# Side-chain variants of a minibinder against an aspartyl protease

The target was an aspartyl protease.

Target sequence: MGFTTVEVSLHNPEKPAECRAVNLLADSGAMYSIIPRQILDDLRIKPRWRRKFSLANGQKIERDGSGALYRIGEYEGHAPVIFGEEGDHPILGVTALEAMGLQVDPVSQELKPTELLLL

Starting binder sequence: ERAELIFALRSYAAALRILEGFHREMKRRIALGLISPEGEEDADAMFRALHELYSEGRERAKRELANQ

Co-folded model of the target and the binder:
């Protein structure tokens, strides 16, 4: 198994000098990242929306969401973030990967830069 | 710092393009019947909230640059 968990530096877009490192499973099947609420609260990232989700068992839940700045090495970008509650697994979703210009290579299962299309 | 503000402008612009692309793709898949339209209203509200957040960030960076 290649790199499926990655350490990401999270920043409040309004206070980008402060950051928290978090280990996330890079999941190209998930659109949005889920980050433990305490980390987002510590960064003073404010919830901006609340959305209902349906679980596989038919149960409906609600989660808060906002925007965060994600950084891995020299790659960074702004992307949505879902405030994770107890029991949620932290994940790095497609919107954050795209924002950083990264992708999970389906063969190696590693994060790689998205290649620019040259013609 | 000027360089940091220019980077922020570019990052917010990229965030807006990405957000708009994902929203457009979601709408396309609903229209084609590939995914359920259940929750579309919530997704639209989320899109508007994030679009406003990124637009505000871009405008703030522009104002700070103008004051440099």
């Amino acid at each position: 198994m290649g790199f499926t968990t990655v350490e990401v530096s999270l920043h409040n877009p309004e206070k980008p000098a402060e950051c928290r490192a978090v280990n996330l499973l890079a999941d190209s099947g998930a659109m949005y990242s889920i980050i433990p609420r305490q980390i987002l609260d510590d960064l003073r990232i404010k919830p901006r929306w609340r959305r209902k989700f349906s679980l596989a068992n038919g149960q409906k839940i609600e989660r808060d969401g906002s925007g965060a700045l994600y950084r891995i090495g020299e790659y960074e970008g702004h992307a949505p973030v879902i405030f994770g509650e107890e029991g949620d697994h932290p994940i790095l979703g497609v919107t954050a990967l795209e924002a950083m210009g990264l992708q999970v290579d389906p063969v190696s299962q590693e994060l790689k830069p998205t290649e620019l299309l040259l013609l | 710092e000027r360089a940091e503000l220019i980077f922020a402008l570019r990052s917010y612009a990229a965030a807006l393009r990405i957000l708009e692309g994902f929203h457009r793709e979601m709408k396309r898949r609903i229209a084609l019947g590939l995914i359920s339209p259940e929750g579309e209203e919530d997704a639209d509200a989320m899109f508007r909230a994030l679009h406003e957040l990124y637009s505000e960030g871009r405008e703030r960076a522009k104002r700070e640059l103008a004051n440099q």

All structures and binding changes described here were predicted computationally, and none was measured in a laboratory.

1. The mutation p.Met46Arg replaced a methionine in the binder's second helix that lay against target Tyr32 and Trp49. With this change, the predicted affinity fell sharply, and the binder could no longer be placed reliably on the target. A positive charge probably suited neither these aromatic rings nor the nearby target Arg51. The starting design remained the parent sequence.

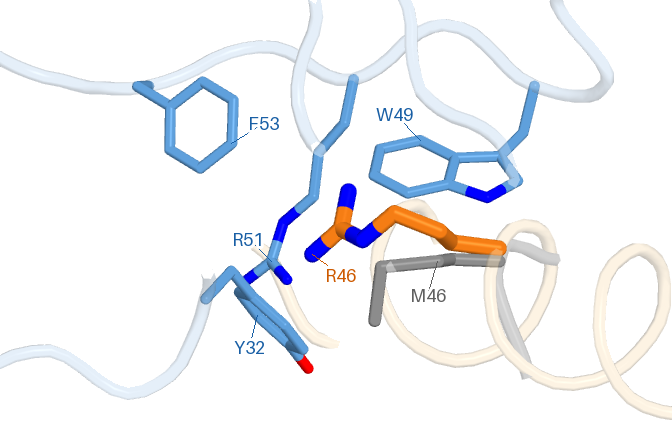
The p.Met46Arg variant overlaid on the parent's pose near target Tyr32, Trp49, Arg51 and Phe53, with the old side chain gray, the new one orange and target residues blue. In every panel, a dashed line is a polar contact in that particular model; the discussion ignores those that don't recur across predictions.

2. In the binder's first helix, p.Ala15Arg changed an alanine that rested against target His78. Making this mutation sent predicted binding far down, and no dependable bound arrangement emerged. Alanine's methyl group lets a helix approach a surface closely, so the long arginine side chain may simply have lacked room.

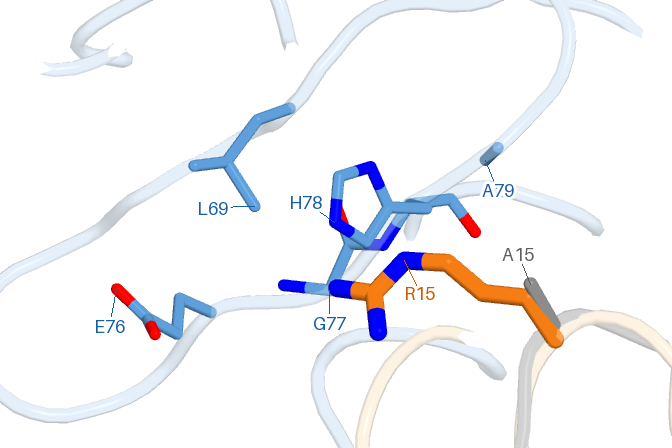
The p.Ala15Arg variant overlaid on the parent's pose near target Leu69, Glu76, Gly77, His78 and Ala79.

3. The mutation p.Glu38Leu replaced a binder loop glutamate that formed a salt bridge with target Lys60. The predicted call was no real difference. Leu38 made no lasting contact with the target, which suggested that the salt bridge had contributed little, as is common for ion pairs exposed to water. The parent sequence was kept.

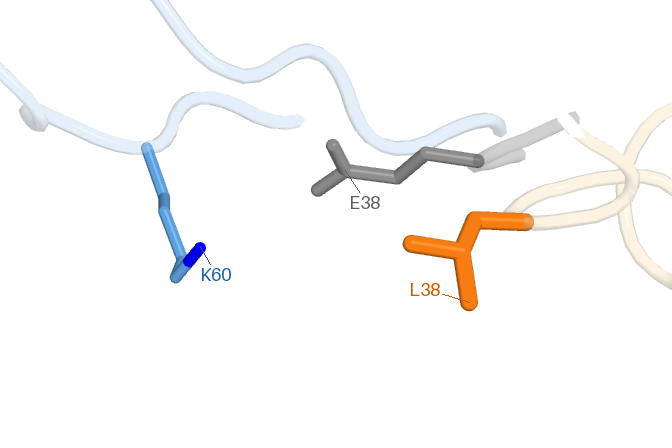
The site of p.Glu38Leu, shown with target Lys60.

4. In the second helix, p.Glu56Asp shortened an acidic side chain that paired with target Arg48. With this mutation, the modelled affinity stayed about where it was, and the change was not kept. Asp56 had no stable partner, and binder Leu50 lost target Trp49. Meanwhile, binder Tyr12 gained a hydrogen bond to the backbone of target Pro13, and binder Ala49 and Tyr54 met target Arg48 and His78, respectively. Either the gains offset the losses or the ion pair mattered little.

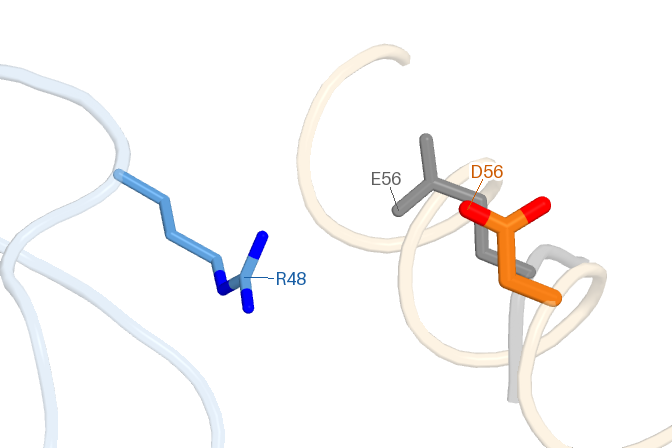
The site of p.Glu56Asp, shown with target Arg48.

5. The mutation p.Phe22Asn removed a first-helix aromatic ring that contacted target Met31, Val94, Thr95 and Glu98. When it was made, predicted binding rose greatly, and this variant became the parent sequence. Asn22 only grazed target Thr95 and Glu98, but binder Met46 gained contact with target Arg51 and Pro80. The bulky ring may have kept the binder from settling well elsewhere, so its extensive contacts were not necessarily favorable ones.

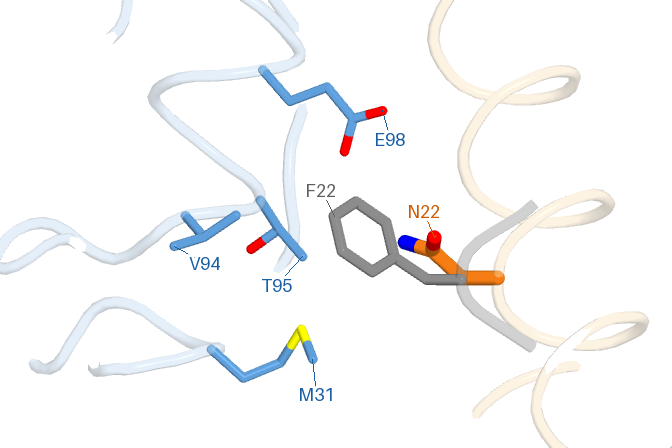
A close view of p.Phe22Asn with target Met31, Val94, Thr95 and Glu98.

6. In the second helix, p.Leu53Ser replaced a leucine that leaned on target Arg48. The computed verdict was weaker binding. Ser53 held no consistent contact, and the salt bridge from binder Glu56 to target Arg48 disappeared. Arginine has a hydrocarbon stem that leucine can cover, and serine was probably too short and polar to do the same.

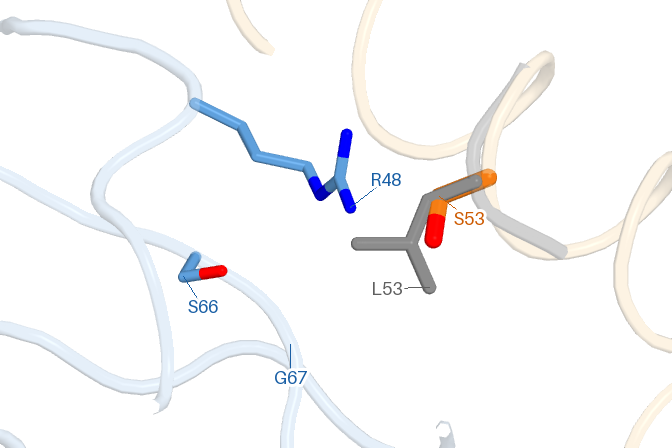
A close view of p.Leu53Ser with target Arg48, Ser66 and Gly67.

7. The mutation p.Ala49Met enlarged a second-helix residue that sat against target Trp49. With methionine there, the predicted affinity dropped steeply. Met49 still touched the tryptophan, but binder Leu53 and Glu56 both lost their hold on target Arg48. The added bulk likely acted as a wedge, lifting the following turns of the helix off the target.

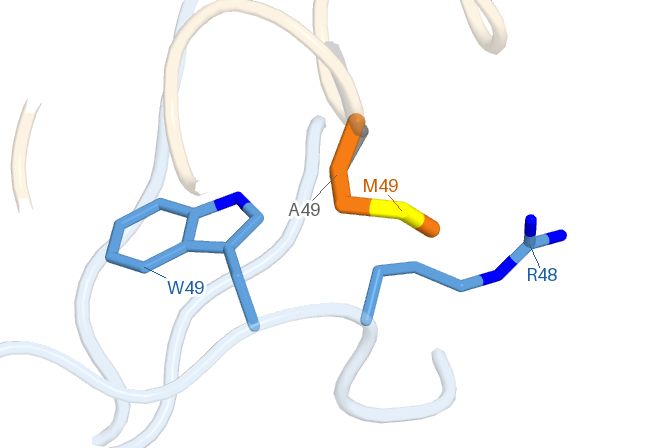
The mutation p.Ala49Met beside target Arg48 and Trp49.

8. Further along that helix, p.Tyr54Asn exchanged a tyrosine touching target His78 for a small amide. Making the exchange lowered computed binding by a wide margin and left the binder's placement uncertain. No new contacts could be trusted, but a reasonable inference was that this site needed the broad face of an aromatic ring.

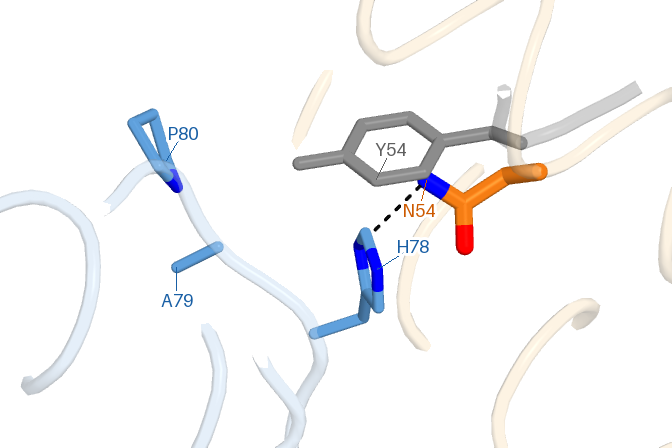
The mutation p.Tyr54Asn beside target His78, Ala79 and Pro80.

9. The mutation p.Ala15Gln put a neutral, polar side chain in place of the alanine next to target His78. The prediction was much weaker binding, with no well-defined complex. Because glutamine and arginine both fared badly here despite their different charges, limited space was the simplest explanation.

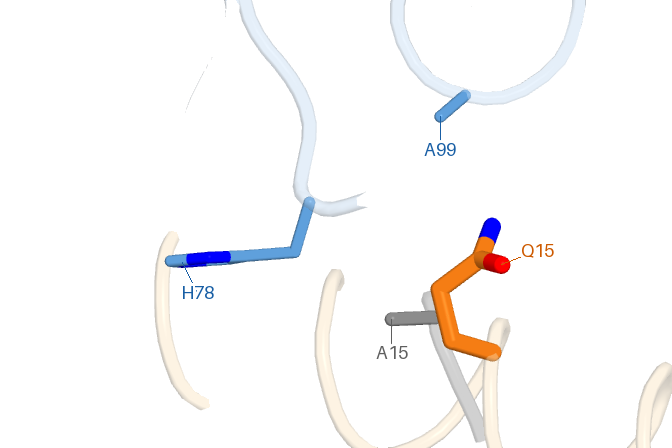
The site of p.Ala15Gln, shown with target His78 and Ala99.

10. In the second helix, p.Ala43Gln lengthened a residue that only brushed target Arg51. With this mutation, the expected affinity fell. Gln43 lay against that arginine and binder Ala49 reached target Arg48, but binder Ile18, Met46 and Leu53 lost target Ala99, Pro80 and Arg48, respectively. Binder Glu56 also came close to the like-charged target Glu14. The local gain was apparently outweighed by disturbances across the interface.

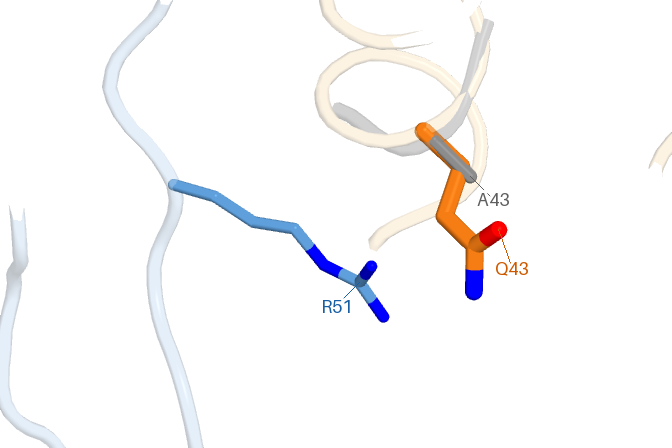
A close view of p.Ala43Gln with target Arg51.

11. The mutation p.Glu38Asp kept the charge of the loop residue paired with target Lys60 while shortening its reach. When it was made, predicted binding stayed put, and the parent sequence was retained. Asp38 formed no persistent contact. As with leucine at this position, the salt bridge appeared dispensable.

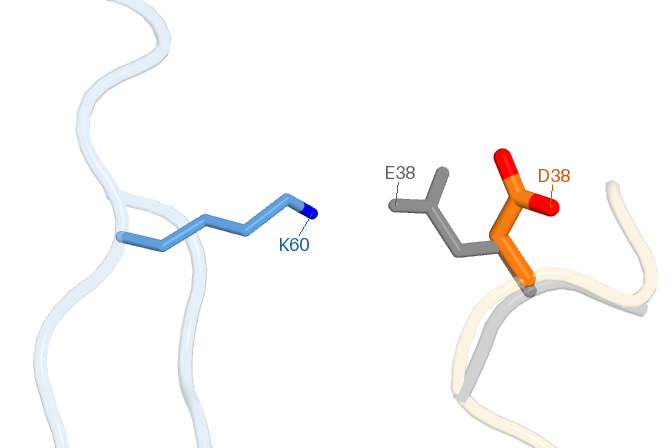
The mutation p.Glu38Asp beside target Lys60.

12. The mutation p.Tyr54Phe removed the hydroxyl from the binder ring that touched target His78. The predicted call was stronger binding, and the mutation joined p.Phe22Asn in the parent sequence. Phe54 nestled against target His78, Ala79 and Pro80, and binder Ser11 gained a hydrogen bond to the backbone of target His78, although binder Met46 lost target Pro80. Taken with the asparagine variant, this suggested a site that favored a ring without a polar tip.

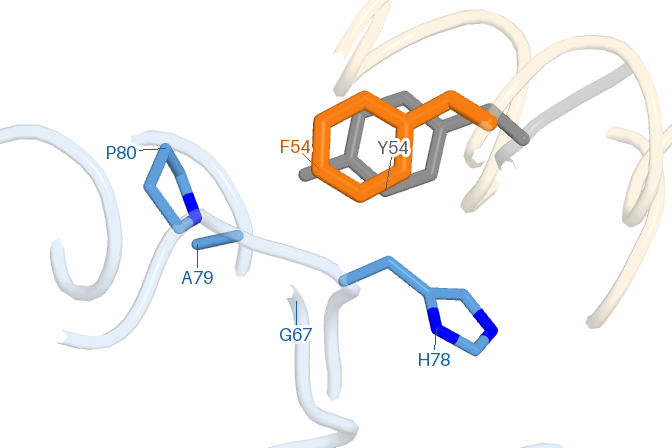
A close view of p.Tyr54Phe with target Gly67, His78, Ala79 and Pro80.

13. The mutation p.Ala43Gln was then made in the updated parent sequence, where the alanine still only skimmed target Arg51. With it, the modelled affinity was essentially unchanged, and it was not carried forward. Gln43 again rested on the arginine, this time without contact changes elsewhere. The effect of a mutation could evidently depend on the sequence around it.

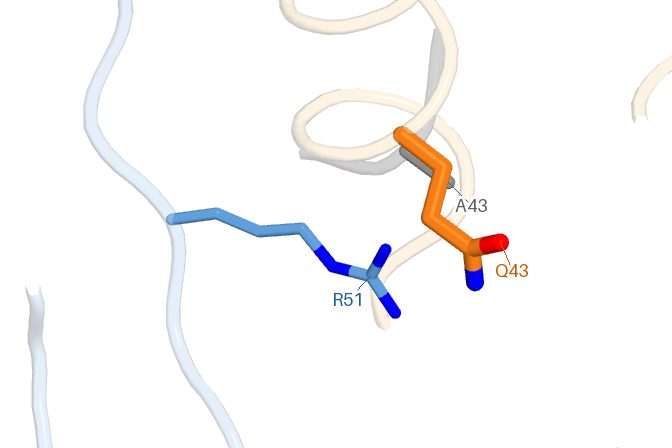
The site of p.Ala43Gln, shown with target Arg51.

14. The mutation p.Leu53Lys put a positive charge where leucine had covered part of target Arg48. Making it drove predicted binding down heavily, and no reliable docking arrangement remained. Repulsion between lysine and the target arginine, added to the loss of leucine's nonpolar fit, was a plausible cause.

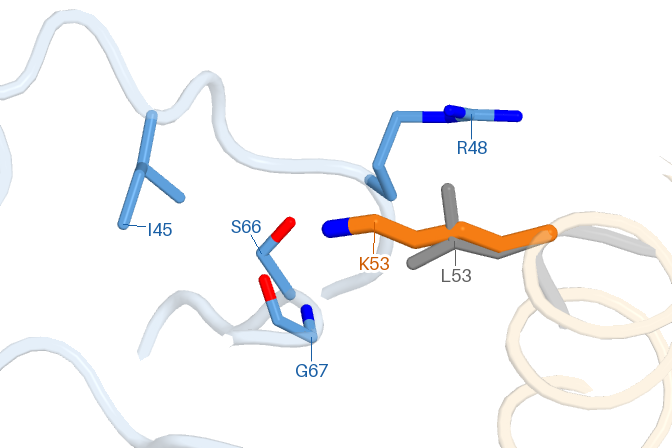
The p.Leu53Lys variant overlaid on the parent's pose near target Ile45, Arg48, Ser66 and Gly67.

15. The mutation p.Met46Leu substituted a branched side chain for the methionine lying among target Tyr32, Trp49 and Arg51. The computed verdict was weaker binding. Leu46 kept the same partners and binder Leu53 gained target Ser66, but binder Phe54 lost target His78 and binder Glu38 parted from target Lys60. The less flexible leucine may have fitted only by shifting the binder.

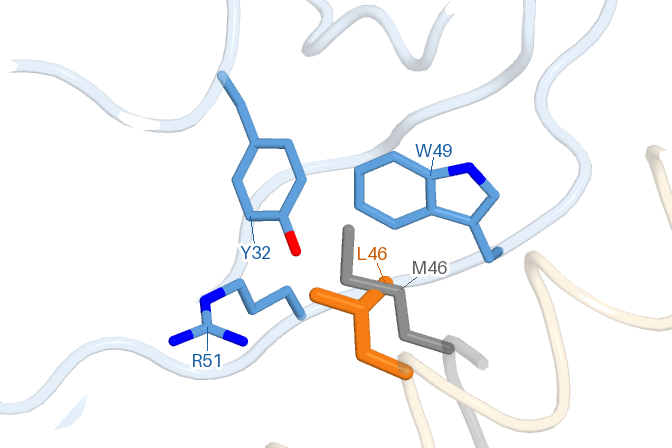
A close view of p.Met46Leu with target Tyr32, Trp49 and Arg51.

16. At the same position, p.Met46Gln offered target Tyr32, Trp49 and Arg51 a polar side chain of about methionine's length. With glutamine there, the predicted affinity declined. Gln46 formed hydrogen bonds to target Tyr32 and Arg51 while resting against Trp49 and Arg51. Those bonds probably did not repay the cost of stripping water from the amide.

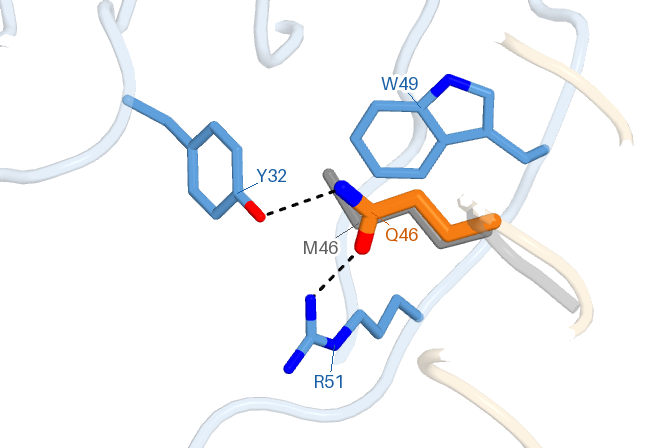
The mutation p.Met46Gln beside target Tyr32, Trp49 and Arg51.

17. The mutation p.Leu53Tyr placed an aromatic ring where leucine met target Arg48. When it was made, modelled binding went down. Tyr53 spread over target Arg48, Trp49 and Gly67, and binder Phe7, Ser11 and Asn22 gained packing against target Leu69, His78 and Met31, respectively. However, binder Ala15 lost target His78, and binder Glu38 lost target Lys60. The larger ring may have tilted the binder into a poorer overall fit.

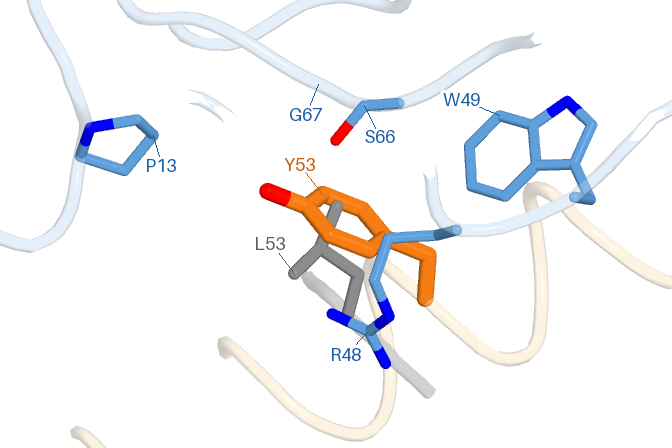
The site of p.Leu53Tyr, shown with target Pro13, Arg48, Trp49, Ser66 and Gly67.

18. In the first helix, p.Ile18Met replaced an isoleucine that contacted target Glu98 and Ala99. The prediction was weaker binding. Met18 retained those neighbors and added target Thr95, so the contacts did not explain the result. One possibility was the greater cost of holding a flexible side chain still.

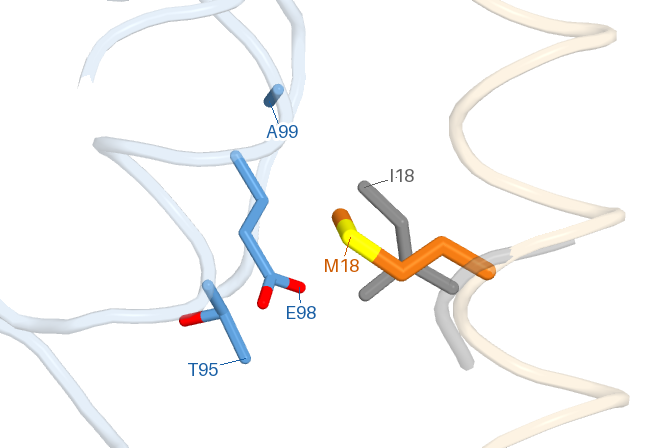
A close view of p.Ile18Met with target Thr95, Glu98 and Ala99.

19. The mutation p.Phe7Arg changed a first-helix phenylalanine that made only glancing contact with target Glu76. With arginine there, the predicted affinity rose, and the mutation was kept. Arg7 likewise only grazed that glutamate, while binder Asp42 gained a hydrogen bond to the backbone of target Lys52 and binder Phe54 reached target Gly67. Longer-range attraction to the glutamate may have helped, although Arg7 formed no salt bridge.

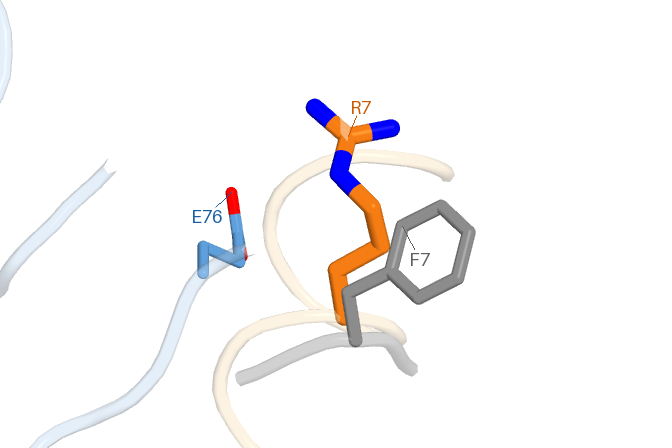
The mutation p.Phe7Arg beside target Glu76.

The best design in the series carried p.Phe7Arg/p.Phe22Asn/p.Tyr54Phe. It was predicted to bind far better than the starting design, through a confidently modelled interface.

Final binder sequence: ERAELIRALRSYAAALRILEGNHREMKRRIALGLISPEGEEDADAMFRALHELFSEGRERAKRELANQ

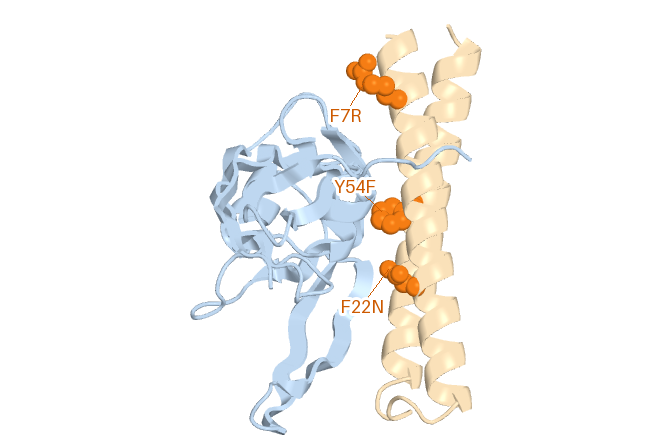
The whole final complex, with the target pale blue, the binder pale orange and the side chains changed by p.Phe7Arg/p.Phe22Asn/p.Tyr54Phe as orange spheres.

For this target, the predictions favored a closely fitted nonpolar face on the binder's second helix. Binder Met46 lay against target Tyr32, Trp49 and Arg51, and it outperformed branched, polar and charged replacements. Binder Leu53 suited target Arg48 better than serine, lysine or tyrosine did, and position 54 did best with a plain aromatic ring beside target Gly67, His78 and Ala79. Binder Leu50 completed this face against target Trp49 and Pro80 but was never varied.

Around that face, the predictions favored alanine at binder positions 15 and 49, close to target His78 and Trp49, respectively. They also preferred isoleucine to methionine at position 18, a small polar asparagine to phenylalanine at 22, and arginine to phenylalanine at 7, near target Glu76. Binder Ser11, Tyr12 and Asp42 supplied hydrogen bonds whose value was not tested, while the salt bridges from binder Glu38 and Glu56 each seemed expendable. The changes to avoid, by these predictions, were added bulk at binder positions 15 and 49, positive charge at 46 and 53, and loss of the ring at 54.